Interviewer: The target is a bacterial nucleoid-associated protein. Its site spans helical stretches near both ends of the chain, and the binder is a 73-residue minibinder with three helices.

Target sequence: MFDKFKQMGNQVSQLKQIRDQAIQMQKQLQAEVIEVEEDGIRVVMTADQKVQTVTIDGKYEERLVKVLNDAIKKSQQIAAKKLQEMSGGLKGLLGGMGGGAPQ

Starting binder: SSEERVKRLANRLIEALKPMLAAVGFVVKDEERFDKIAELEVETAVKLQMAKSKKELREIVEEFEKKFAELLQ

How should we read the comparisons?

Designer: Every structure and binding effect here, however believable, is computed rather than measured. Each mutant is made from, and ranked against, the best design so far, called the reference.

Interviewer: What does V to A at position 24 do?

Designer: Predicted affinity increases greatly, and this becomes the reference. In the binder's first helix, valine rests against target L83, whereas alanine only grazes it. Binder D35 also loses its salt bridge to target R19. The contacts don't explain the gain, though a smaller side chain may relieve crowding.

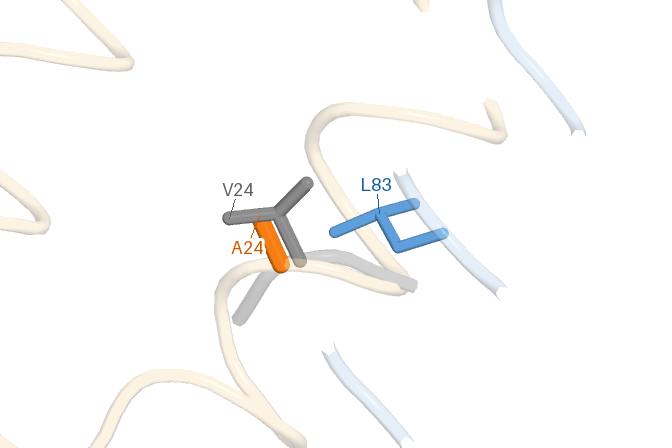
V to A at position 24 beside target L83, with the old side chain gray, the new orange and target residues blue. Only one of the repeated predictions is pictured each time, with dashes for its possible hydrogen bonds; the text goes by what most predictions agree on, which may be fewer bonds.

Interviewer: And I to N at position 14?

Designer: It is predicted to strengthen binding and is carried forward. Both side chains lie against target Q11 from the first helix, but an amide may suit that polar neighbor better. Binder K18 also gains a hydrogen bond to Q11.

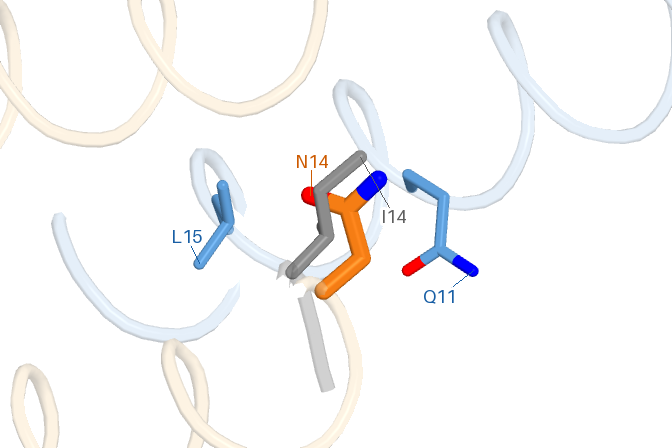
I to N at position 14, with target Q11 and L15.

Interviewer: What about N to T at 14, L to A at 21 and K to Y at 29?

Designer: Predicted affinity decreases sharply. Threonine hardly reaches target Q11, and alanine gives up leucine's contacts with target L15 and I18. The loop tyrosine keeps target Q76 and adds D48. Lost hydrophobic packing is a plausible cause, but no replacement is isolated.

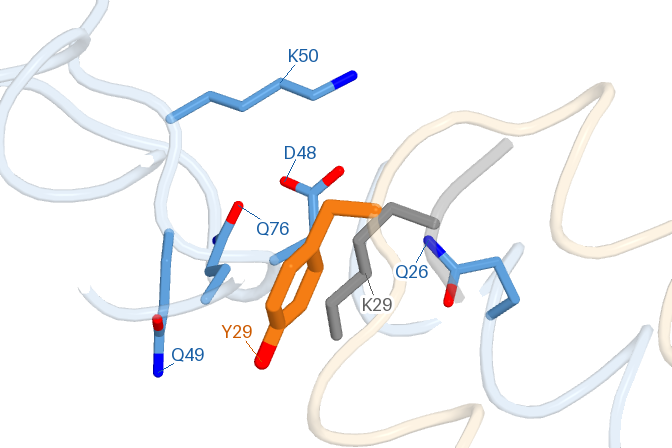
K to Y at position 29, with target D48 and Q76.

Interviewer: M to L at position 20?

Designer: Predicted affinity is about unchanged, so the reference stays. This first-helix residue keeps target M86 and S87 and trades L90 for L83, apparently an even hydrophobic exchange.

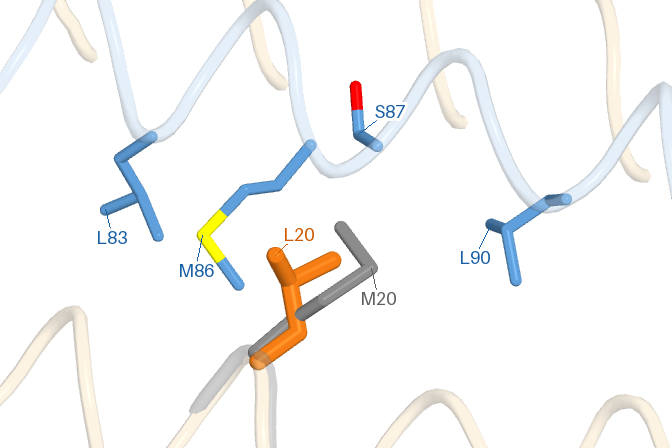
M to L at position 20, with target L83, M86, S87 and L90.

Interviewer: How does E to I at position 65 fare?

Designer: Predicted binding holds level, and the reference stands. In the third helix, isoleucine loses glutamate's salt bridge to target K91 but still lies against S87 and K91, suggesting that the charge is dispensable.

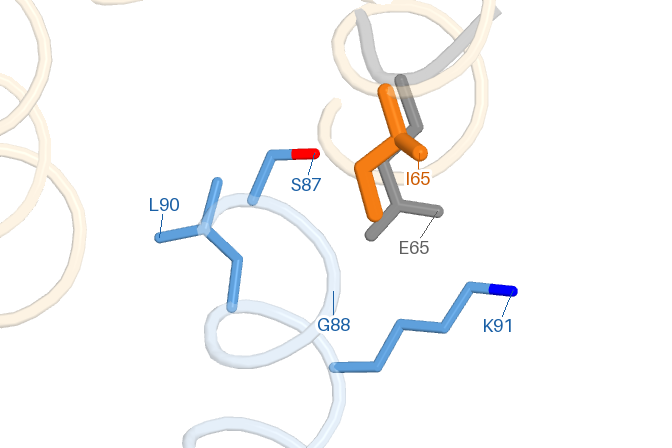
E to I at position 65, with target S87 and K91.

Interviewer: F to L at position 68?

Designer: That is predicted to weaken binding greatly. The third-helix ring presses against target L83 and S87, while leucine only brushes them and Q84. It probably fills the space too poorly.

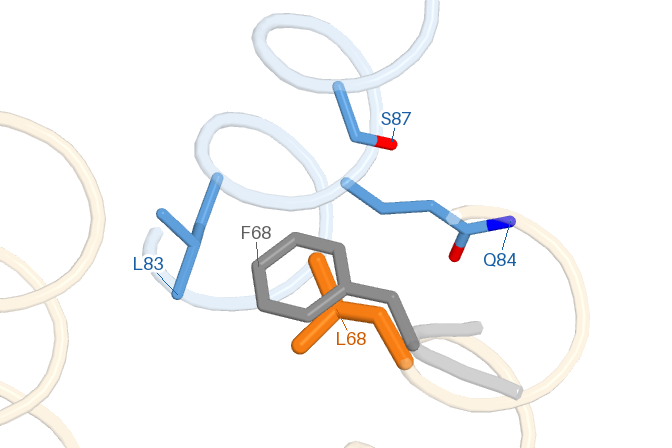
F to L at position 68, with target L83, Q84 and S87.

Interviewer: Take K to Q at 18, K to T at 29 and Q to E at 73 together.

Designer: Predicted affinity decreases steeply. Glutamine at 18 keeps the hydrogen bond to target Q14 but loses the one to Q11, although binder N14 gains one there. Threonine leaves target Q76, and position 73 has no stable contact either way. Losing either lysine, or the overall shift toward negative charge, might be responsible.

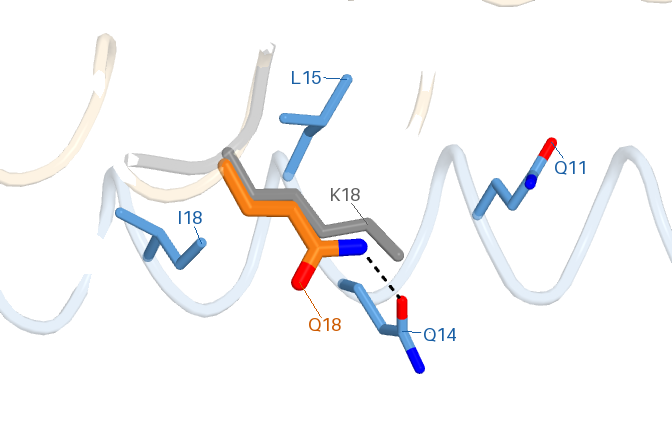
K to Q at position 18, with target Q11, Q14 and I18.

Interviewer: N to S at 11, A to E at 38 and E to D at 65?

Designer: Predicted binding is far weaker, with no reliable placement of the binder. In the reference, these positions respectively skim target Q7 and Q11, touch R19, and pair with K91. Without new contacts to compare, the cause stays open.

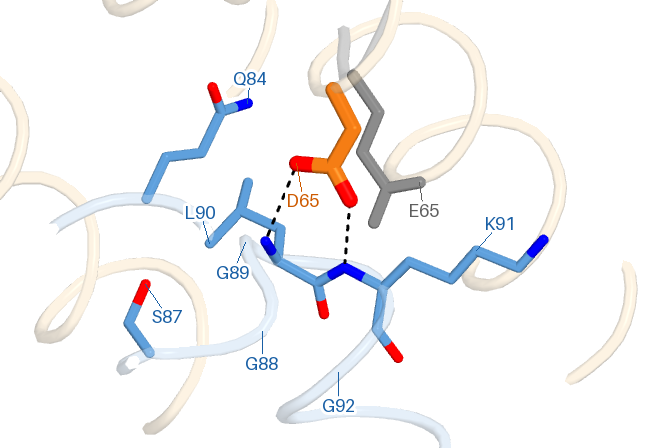
E to D at position 65, with target S87 and K91.

Interviewer: What happens with K to E at position 7?

Designer: Predicted affinity barely moves, so the replacement is not kept. The first-helix lysine has no lasting contact, and glutamate hydrogen-bonds to target Q7. Binder E31 loses its salt bridge to target K27, perhaps offsetting that.

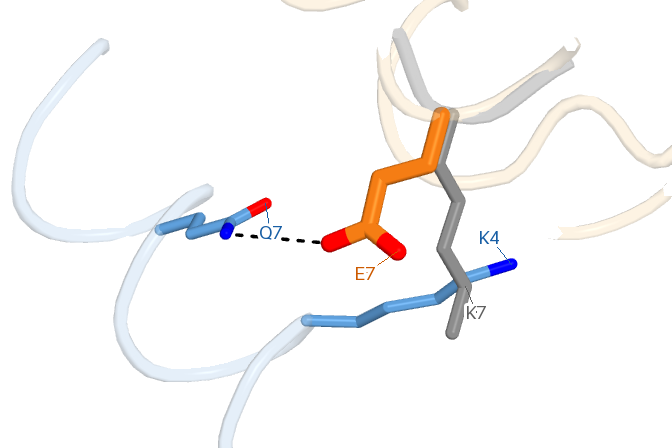
K to E at position 7, with target K4 and Q7.

Interviewer: L to R at 9, G to P at 25 and E to K at 65?

Designer: Together they are predicted to weaken binding severely. Arginine swaps hydrophobic contact with target L94 for hydrogen bonds to the backbone of L94 and G98. Proline touches target A22 but loses glycine's backbone hydrogen bond to Q26, and may strain the helix. Lysine forfeits the salt bridge to target K91. Any of these could contribute.

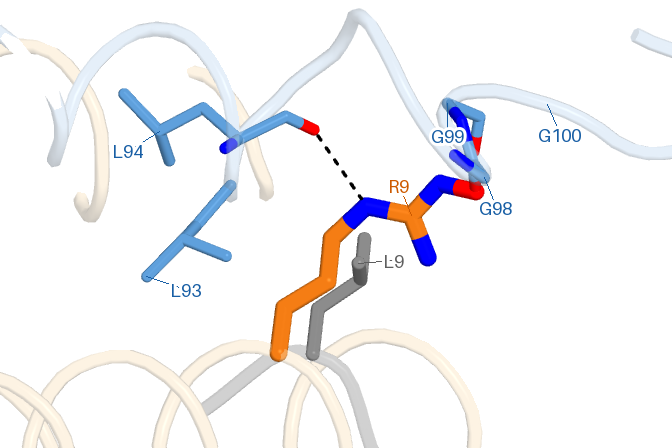
L to R at position 9, with target L94, G98 and G99.

Interviewer: And F to V at position 68?

Designer: A large decrease in predicted affinity follows, and the complex cannot be modelled confidently. Valine is presumably too short to replace the ring against target L83 and S87, consistent with the leucine mutant.

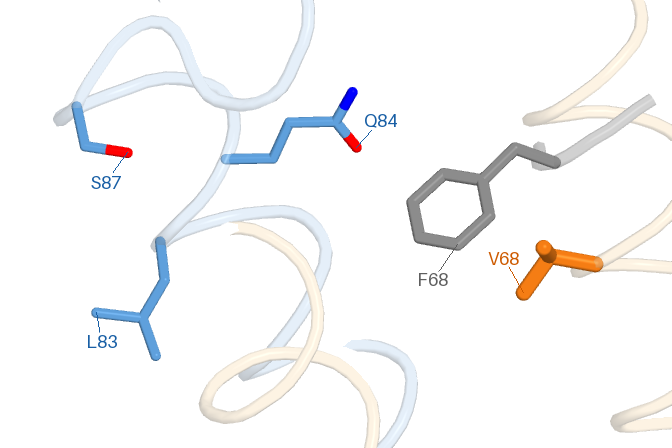
F to V at position 68, with target L83, Q84 and S87.

Interviewer: E to K at position 15?

Designer: Predicted affinity decreases greatly. The first-helix glutamate only skims target Q11, and lysine holds no contact. That hardly explains the loss, though reversing the charge might disturb longer-range electrostatics.

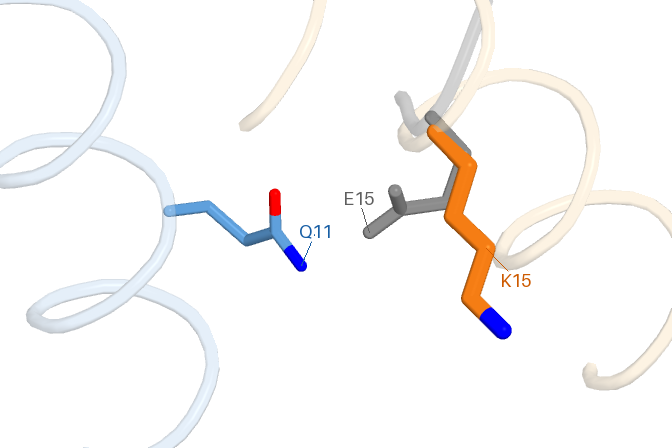
E to K at position 15, with target Q11.

Interviewer: What of L to D at 21, D to A at 35 and E to S at 41?

Designer: Binding is predicted to weaken drastically, leaving no dependable pose. In the reference, leucine covers target L15 and I18, while the second-helix aspartate pairs with R19 and the glutamate grazes L15. A charge facing that hydrophobic patch is probably costly, but its share is unknown.

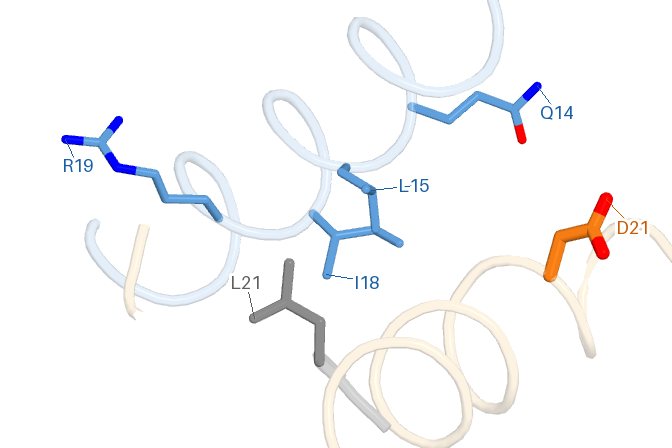
L to D at position 21, laid onto the earlier design's pose, with target L15 and I18.

Interviewer: E to D at position 31?

Designer: Predicted affinity decreases sharply. This second-helix residue exchanges its salt bridge with target K27 for a hydrogen bond to Q30. Aspartate keeps the charge but, one methylene shorter, seems to lack the reach.

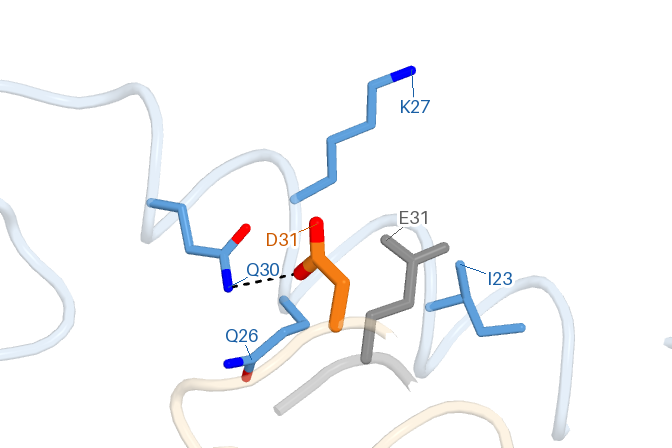
E to D at position 31, with target K27 and Q30.

Interviewer: P to K at 19, M to L at 20 and E to I at 65?

Designer: Predicted affinity increases, making this the reference. Lysine lightly touches target M86, where proline had no stable contact. Leucine again trades target L90 for L83, and isoleucine keeps S87 and K91 without the salt bridge. Binder A23 and V27 gain contacts with target M86 and L83, respectively. The replacements at 20 and 65 are each neutral alone, so removing proline may help the first helix settle, or the three may cooperate.

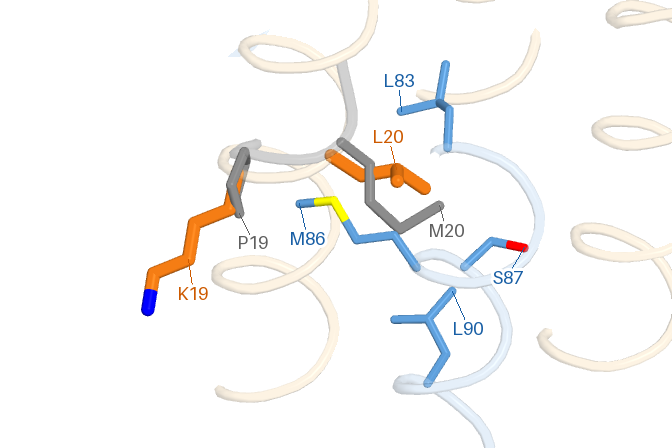
M to L at position 20 and P to K at position 19, with target L83, M86 and S87.

Interviewer: A to E at 23, G to V at 25 and E to Y at 31?

Designer: This mutant is predicted to bind far more weakly. Position 23 still meets target M86, now with a charged side chain. Valine touches target A22 but loses the backbone hydrogen bond to Q26. Tyrosine lies along target I23, Q26 and K27 without the salt bridge. Those polar losses may matter, though their effects cannot be separated.

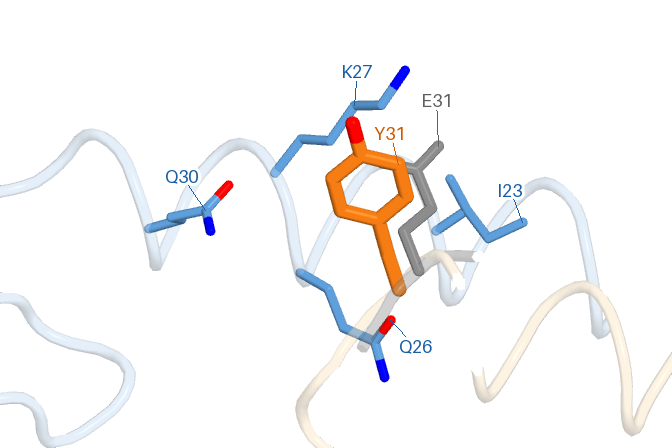
E to Y at position 31, with target I23, Q26 and K27.

Interviewer: L to M at 17, K to N at 29 and F to R at 68?

Designer: Predicted affinity decreases greatly, and no trustworthy pose emerges. In the reference, positions 17 and 29 make only glancing contacts, while the ring sits on target L83, Q84 and S87. Arginine is the likeliest cause, given the other mutants at 68, but is not isolated.

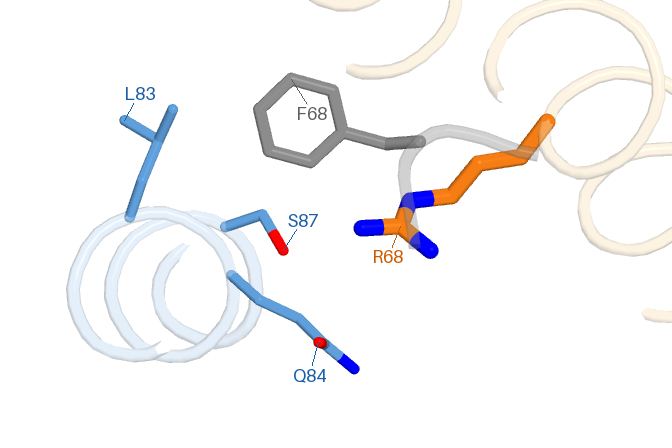
F to R at position 68, laid onto the earlier design's pose, with target L83, Q84 and S87.

Interviewer: Which design ranks highest overall?

Designer: The one combining I to N at 14, P to K at 19, M to L at 20, V to A at 24 and E to I at 65. Its predicted affinity is far above the start's, and its interface is modelled confidently.

Final binder: SSEERVKRLANRLNEALKKLLAAAGFVVKDEERFDKIAELEVETAVKLQMAKSKKELREIVEEFIKKFAELLQ

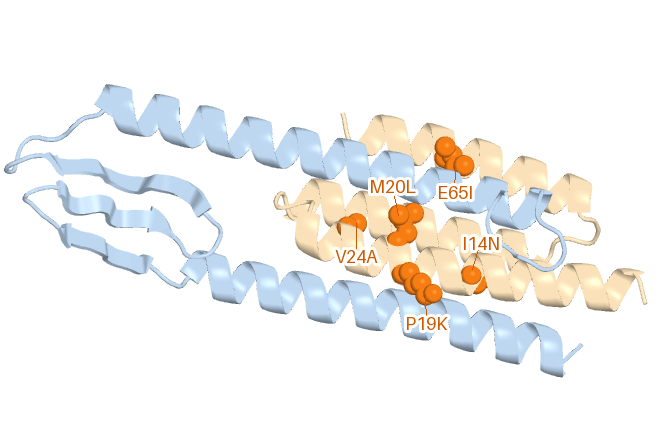
The final complex, with the target pale blue, the binder pale orange and side chains that differ from the start as orange spheres.

Interviewer: What does this target want from a binder?

Designer: The predictions favor hydrophobic coverage of both target stretches. Binder L21 covers target L15 and I18, and binder F68 sets a large ring against target L83 and S87. Binder L13 and V61 meet target L90 and L94, though neither is varied here. Position 24 does better small, 20 accepts methionine or leucine, and 65 accepts glutamate or isoleucine.

Around that packing, the favored design has well-placed polar groups: asparagine at 14 beside target Q11, lysine at 18 bonding to target Q11 and Q14, glycine at 25 offering its backbone to target Q26, and glutamate at 31 reaching target K27.

The predictions argue against shrinking position 68, shortening the acid at 31 or reversing the charge at 15. Less certainly, since the evidence comes from combined replacements, they also disfavor giving up binder K18, L21 or G25.